Changing a Minibinder Against a Phenylacetic Acid Degradation Protein

The target was the phenylacetic acid degradation protein from Haematospirillum, possibly one domain of it.

Target sequence: MIKNSEENTQHIAEAVSAALYSRDHTSHMLGIVVEAVSPGSARLSMTVRQDMVNGHGILHGGLCFTLADTCLAHACHSRNIRAVTHSCTITYTAPGQLGDELIAEGQEIWTKERNGMVDVTVSRRSDGAVIALLRGHVRCIGGVVTEQTP

Starting minibinder, the first template: REPKRFLLVMLRYEAREARRLIRKLKNGEKVSEFEYRETIMGAGFARQNYREYRRENPDDDDDDDKEVRRAYKELLKLKRELIRLYKEYRRRR

The structures and the binding outcomes in this talk all came from computer prediction, and none of them has been measured in the laboratory.

1. The first variant carried Tyr13His and Glu17Lys, both in the binder's first helix. Here the two changes were predicted to lower binding by a large margin, so the template stayed as it was. In the template, Tyr13 lay against Ala18, Ala19, Ser22 and Gln148 of the target, and Glu17 formed a salt bridge with the target's Arg23 and a hydrogen bond to Gln148. The variant had no reliable predicted placement, so its new contacts can't be read. A likely reason is charge: lysine at 17 would bring a positive group towards the positive Arg23.

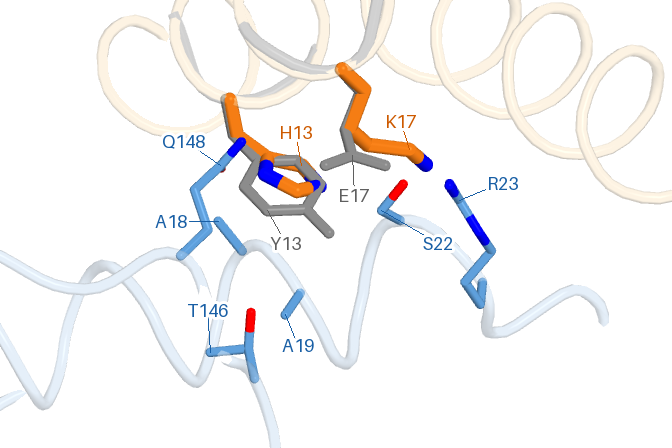
Tyr13His and Glu17Lys, with the old side chains in gray, the new ones in orange and target residues including Ala18, Ser22, Arg23 and Gln148 in blue. These views use one predicted model apiece and draw its polar contacts as dashes; the text follows the consensus of the predictions, so the two can differ.

2. Next came Phe6His in helix 1 with Gly42Trp in helix 2. This variant bound the target much worse, probably, and was not carried forward. Phe6 had been buried against the target's Ser17, Ala18, Val34 and Val37, a largely nonpolar patch where a helix meets a strand. Gly42 had only brushed Ser22 and Arg23. Again the model offered no trustworthy pose for the variant. Histidine is more polar than phenylalanine, which probably suited that patch poorly, though the bulky tryptophan may have contributed too.

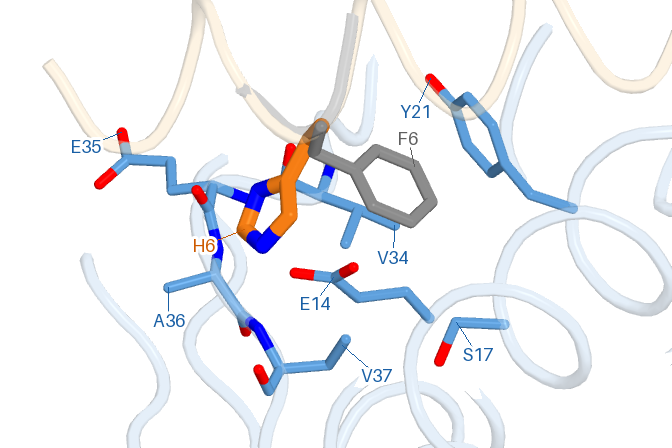
Phe6His, shown with target residues including Ser17, Val34 and Val37.

3. The third variant joined Met10Leu and Tyr13Asn, neighbors on helix 1. Its predicted binding strength seemed lower than the template's, so neither change was kept. Leu10 held the old contact with the target's Tyr21 and added one with Ala18. Asn13 kept only Ala18, giving up Ala19, Ser22 and Gln148, and Glu17 lost its hydrogen bond to Gln148. The loss at 13 fits the outcome better than anything at 10, since asparagine is much smaller than tyrosine and has no ring.

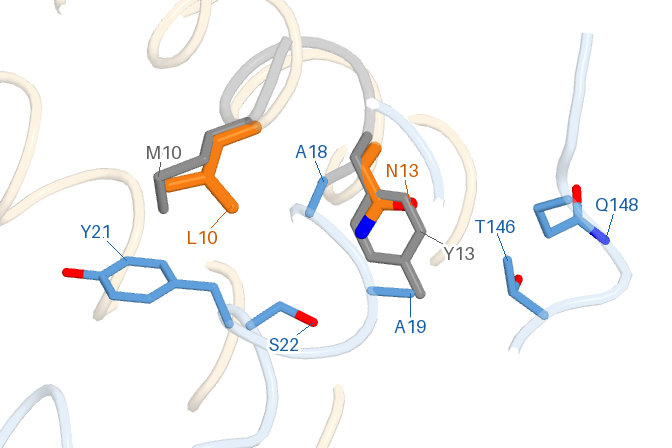
Met10Leu and Tyr13Asn, shown with target residues including Ala18, Tyr21, Ser22 and Gln148.

4. Val9Ala in helix 1 was then paired with Phe45Met in helix 2. Versus the template, this variant was probably the weaker binder, and the template stood. Ala9 only grazed the target's Glu14, which Val9 had packed against, and Ala18. Met45 kept His28 but let go of His25. Elsewhere, Phe6 picked up Tyr21, while Tyr13 lost Ala18 and Asn49 lost its hydrogen bond to Tyr21. Methionine has no aromatic ring to set against the two histidines, which may be part of the cause.

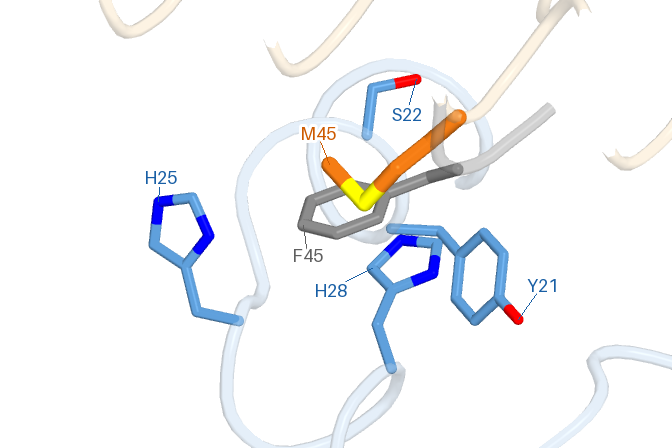
Phe45Met, shown with the target's Tyr21, Ser22, His25 and His28.

5. The fifth variant had Pro3Thr near the start of helix 1 and Glu38Gln in helix 2. Here the pair was predicted to lower binding sharply, and the template was unchanged. Pro3 had made only slight contact with the target's Glu35. Glu38 had done more, resting against Arg23 and hydrogen bonding to His25. No dependable pose came back for the variant. Glutamine is close to glutamate in size but carries no charge, so a weaker attraction to Arg23 is a plausible reason.

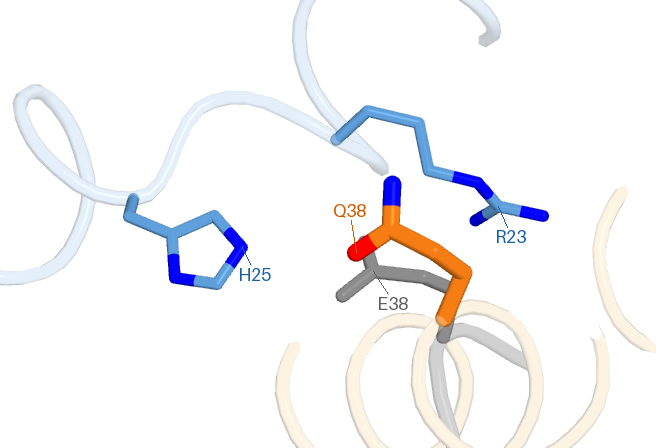
Glu38Gln, shown with the target's Arg23 and His25.

6. Glu14Arg and Glu17Tyr came next, both on helix 1. This variant bound the target far worse, probably, and the template was retained. Glu14 had hydrogen bonded to the target's Ser22, and Glu17 had its salt bridge with Arg23 and its hydrogen bond to Gln148. The variant's own contacts could not be predicted with confidence. Still, the two changes removed two negative charges and added a positive one near Arg23, and that probably worked against binding.

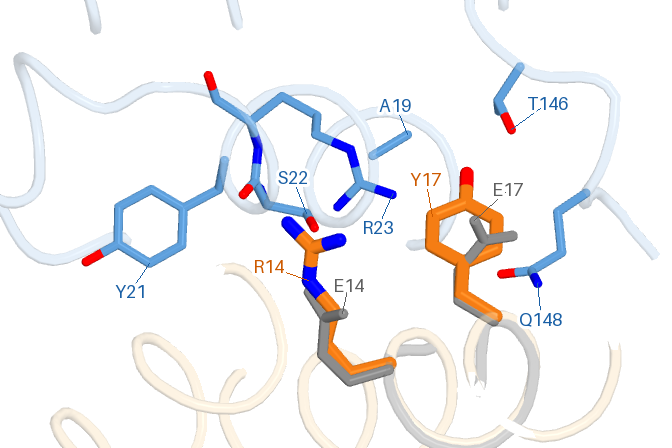
Glu14Arg and Glu17Tyr, shown with target residues including Ser22, Arg23 and Gln148.

7. The seventh variant combined Arg16Trp in helix 1 with Phe45Tyr in helix 2. Its binding strength seemed higher than the template's, by prediction, so both changes were carried forward. Trp16 packed against the target's Gln148, as Arg16 had. Tyr45 kept the packing on His25 and His28 and added a hydrogen bond to His25. Two other hydrogen bonds disappeared, Glu17 to Gln148 and Asn49 to Tyr21. Tyrosine keeps the aromatic ring and brings a hydroxyl group, which may explain some of the gain, although the pair was never split.

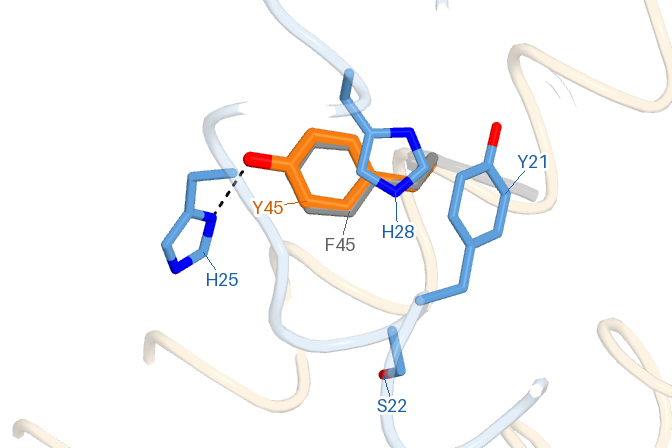
Phe45Tyr, shown with the target's Tyr21, Ser22, His25 and His28.

8. On this new template, Tyr13Val was tried with Glu38Asp. Versus the template, the variant was probably a much weaker binder, and neither change stayed. Tyr13 was still covering Ala18, Ala19, Ser22 and Gln148. Glu38 packed on the target's Arg23, hydrogen bonded to it through the binder's backbone, and also hydrogen bonded to His25. The variant's pose was too uncertain to compare. Both replacements are smaller than the originals, so each probably reached less of the target.

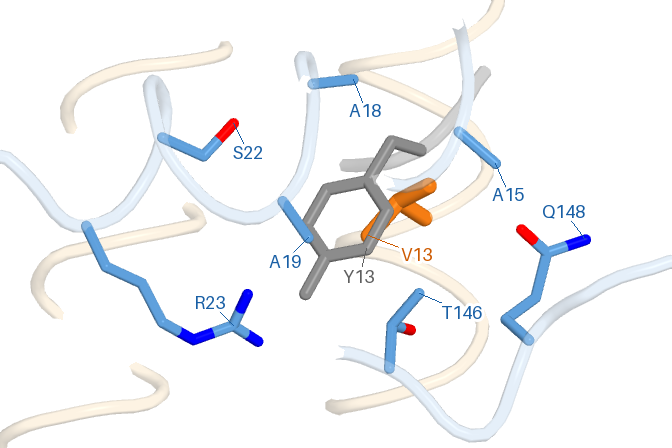
Tyr13Val, shown with target residues including Ala18, Ala19, Ser22 and Gln148.

9. Arg1Ser, in the loop before helix 1, was joined with Val9Ala, a change already seen in another pair. Here the two were predicted to raise binding, and both entered the template. Arg1 had sat near the target's Arg125, like charge facing like charge, and Ser1 made no steady contact at all. Ala9 still packed on Glu14, and the backbone of Arg12 gained a hydrogen bond to Gln148. Relief of the repulsion at Arg125 is a reasonable guess at the cause, but the share of each change is unknown.

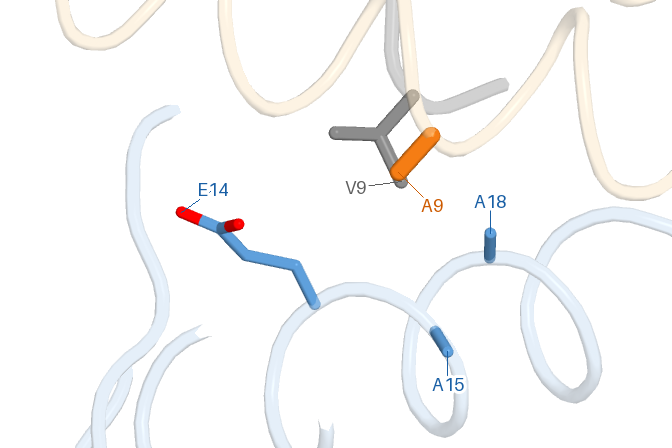
Val9Ala, shown with the target's Glu14, Ala15 and Ala18.

10. Tyr13Glu was tested with Glu17Lys. This variant bound the target far worse, probably, and the template held. This time the contacts could be read. Glu13 still touched Ala18 and Ala19 and hydrogen bonded to Gln148, but no longer reached Ser22. Lys17 hydrogen bonded to Ser22 and lay against Arg23, where Glu17 had made a salt bridge. An attraction had thus become a clash of like charges, which probably hurt, alongside the loss of the tyrosine ring.

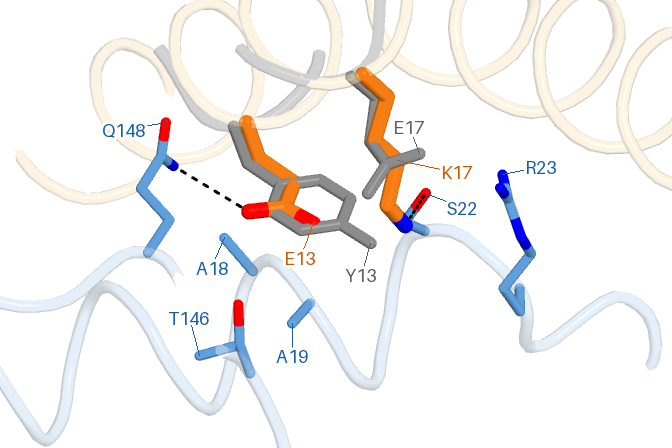
Tyr13Glu and Glu17Lys, shown with target residues including Ala18, Ser22, Arg23 and Gln148.

11. Glu14Asn in helix 1 was paired with Asp64Leu in helix 3. The variant's binding strength seemed higher than the template's, again by prediction, and both changes were kept. Glu14 had hydrogen bonded to the target's Ser22 and formed a salt bridge with Arg23; Asn14 hydrogen bonded to both. Met10 now packed on Ala18, and Tyr45 on Ser22. Position 64 had no steady target contact before or after. Asparagine is polar enough to serve both partners, yet a salt bridge was given up, so the contacts only partly explain the gain.

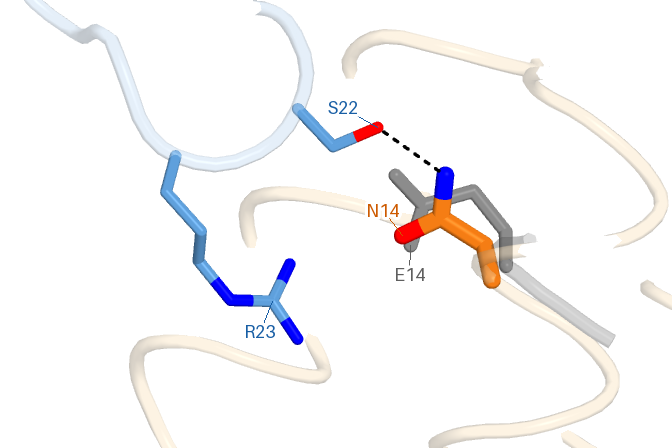
Glu14Asn, shown with the target's Ser22 and Arg23.

12. Trp16Lys was tried with Phe34Tyr, the latter in helix 2. Versus the template, this variant was probably an equally good binder, so the template was left alone. Trp16 had packed on the target's Glu147 and Gln148, and Lys16 kept only Gln148. Position 34 touched nothing steadily in either version. Tyr13, through its backbone, and Glu17 each gained a hydrogen bond to Gln148, while Met10 lost Ala18. The new polar contacts may have paid for the lost packing.

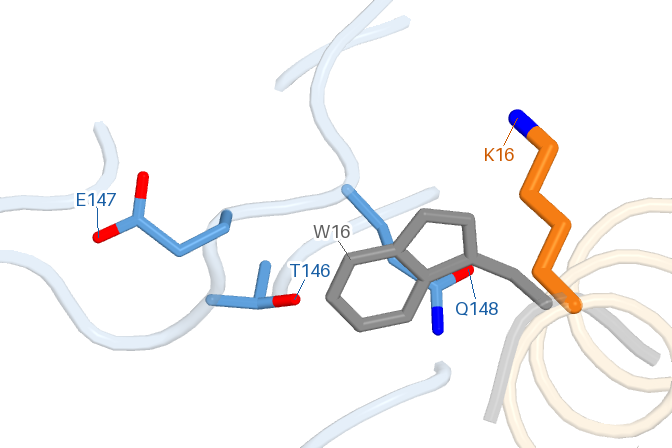
Trp16Lys, shown with the target's Thr146, Glu147 and Gln148.

13. The next variant held Pro3Leu and Glu38Leu. Here the changes were predicted to lower binding by a wide margin, and neither was adopted. Leu3 lightly touched the target's Val33, Val34 and Glu35, where Pro3 had touched only Glu35. Leu38 packed on Arg23, but the backbone hydrogen bond to Arg23 and the hydrogen bond to His25 were both gone. Met41 gained Arg23, and Tyr45 lost Ser22. Leucine's side chain can neither hydrogen bond nor carry a charge, a probable handicap beside arginine and histidine.

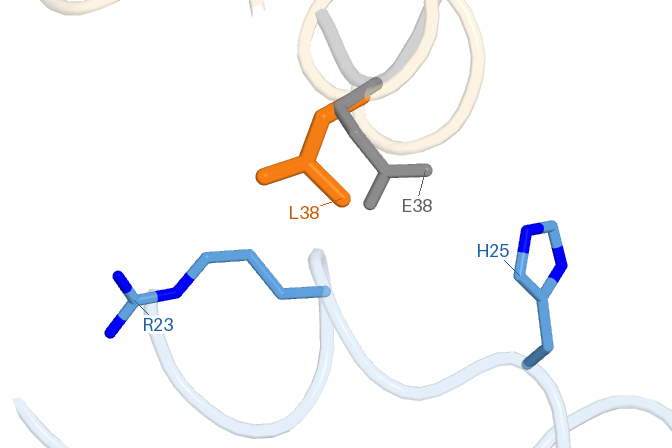
Glu38Leu, shown with the target's Arg23 and His25.

14. Ala9Val, which put back the starting residue, was combined with Tyr45Glu. This variant bound the target much worse, probably, and the template stayed. Ala9 had packed on the target's Glu14. Tyr45 had covered Ser22, His25 and His28 and hydrogen bonded to His25. The variant had no confident placement, so what replaced those contacts is unknown. Glutamate lacks an aromatic ring, and that loss at 45 is the likelier reason.

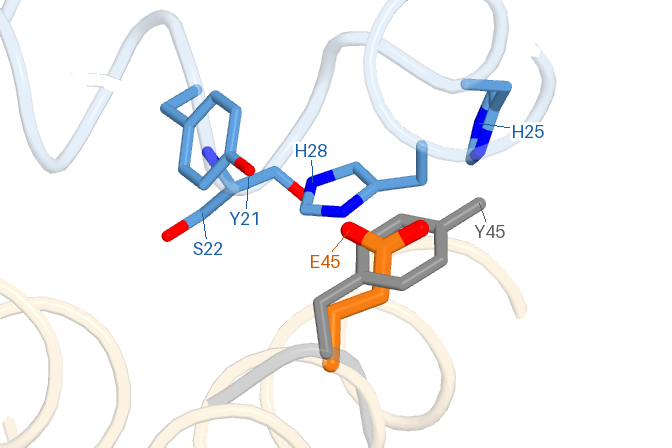
Tyr45Glu, shown with the target's Tyr21, Ser22, His25 and His28.

15. Arg5Lys and Asn14Gln, both in helix 1, were milder swaps. Binding strength for this variant seemed lower than for the template, by prediction, so both were dropped. Lys5 kept the salt bridge with the target's Glu14 but not the packing. Gln14 kept its hydrogen bond to Ser22 and lost the one to Arg23. Arg20 of the binder now sat near Arg23. Also missing were Tyr13 on Ala18, Tyr45 on Ser22 and the Glu38 backbone bond to Arg23. Keeping charge and polarity was evidently not enough; size probably mattered as well.

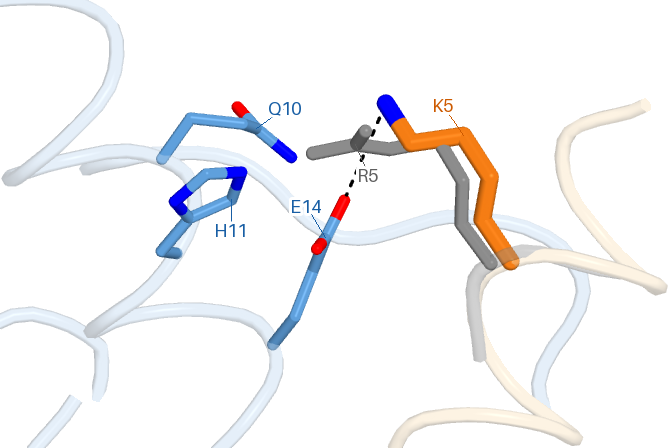
Arg5Lys, shown with the target's Gln10, His11 and Glu14.

16. Asn14Glu and Trp16Arg restored the starting residues at both positions. Versus the template, the variant was probably the weaker binder, and the template was kept. Glu14 made a salt bridge with Arg23 but lost Ser22, and Arg16 kept Gln148 but lost Glu147. Tyr13, through its backbone, and Glu17 gained hydrogen bonds to Gln148. Against that, Glu17 lost its salt bridge with Arg23, Tyr13 lost Ala18 and Tyr45 lost Ser22. Perhaps two acids were competing for one arginine.

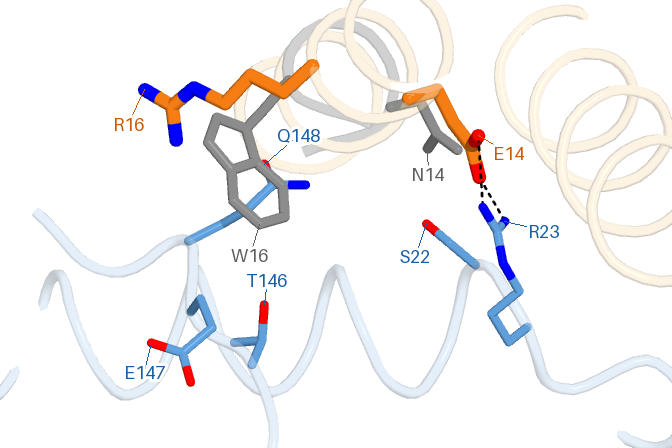
Asn14Glu and Trp16Arg, shown with target residues including Ser22, Arg23, Glu147 and Gln148.

17. The last variant paired Arg5Pro in helix 1 with Asn49Asp in helix 2. Here the changes were predicted to lower binding greatly, and the template did not move. Arg5 had packed on the target's Glu14 and held a salt bridge with it; Pro5 touched nothing steadily. Asn49 had only grazed Tyr21 and His28, and Asp49 lost even that. The Glu38 backbone bond to Arg23 went too. Proline has no charge to offer Glu14, which is probably a large part of the answer.

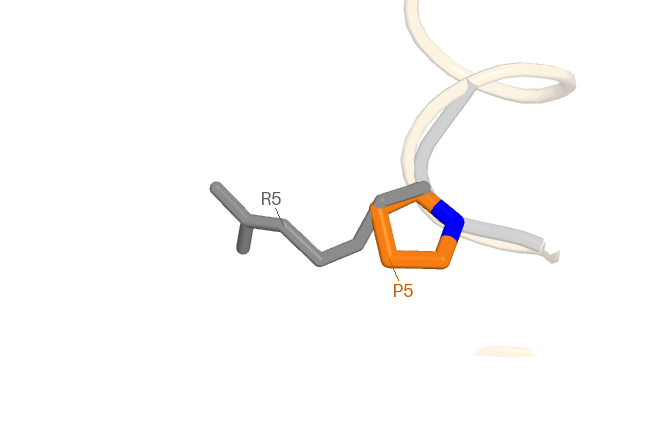
Arg5Pro, with no target residue close enough to be drawn.

The best design was therefore the template from the eleventh variant, carrying Arg1Ser, Val9Ala, Glu14Asn, Arg16Trp, Phe45Tyr and Asp64Leu. It was predicted to bind far better than the starting minibinder.

Final sequence: SEPKRFLLAMLRYNAWEARRLIRKLKNGEKVSEFEYRETIMGAGYARQNYREYRRENPDDDDDLDKEVRRAYKELLKLKRELIRLYKEYRRRR

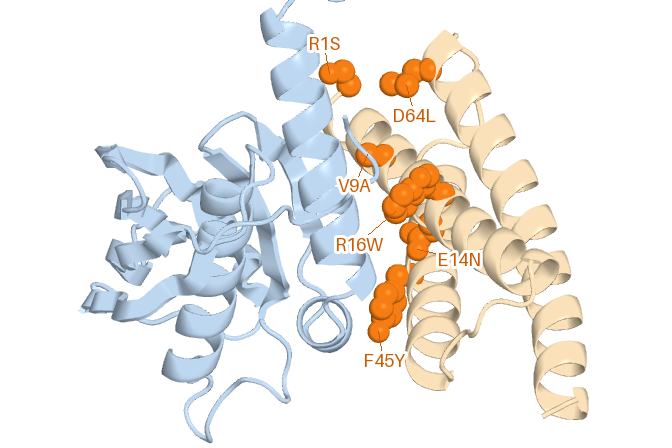
The whole final complex, with the target in pale blue, the binder in pale orange and the side chains that differ from the start as orange spheres.

So what did this target want from a binder? The predictions favored a first helix with Phe6 against the patch around Ala18 and Val34, and Tyr13 across Ala18, Ala19, Ser22 and Gln148. Histidine, asparagine, valine and glutamate all fared worse at 13, though always alongside a second change. Position 5 favored arginine, which both packs on Glu14 and pairs with its charge.

Around the target's Arg23, the predictions favored glutamate at 17 and 38, and asparagine at 14. Extra positive charge there is best avoided. At 14, glutamine and a return to glutamate both came in losing pairs, so polarity alone did not settle it. Position 45 favored an aromatic residue facing His25 and His28, with tyrosine in the best design.

Other lessons are looser. Alanine at 9 appeared in both a losing and a winning pair, so its own effect is open. Tryptophan at 16 was matched by lysine when Phe34Tyr came along, so it looks helpful at most, not essential. Serine at 1 removed a like charge near Arg125, and leucine at 64 touched nothing steadily; neither was tested alone.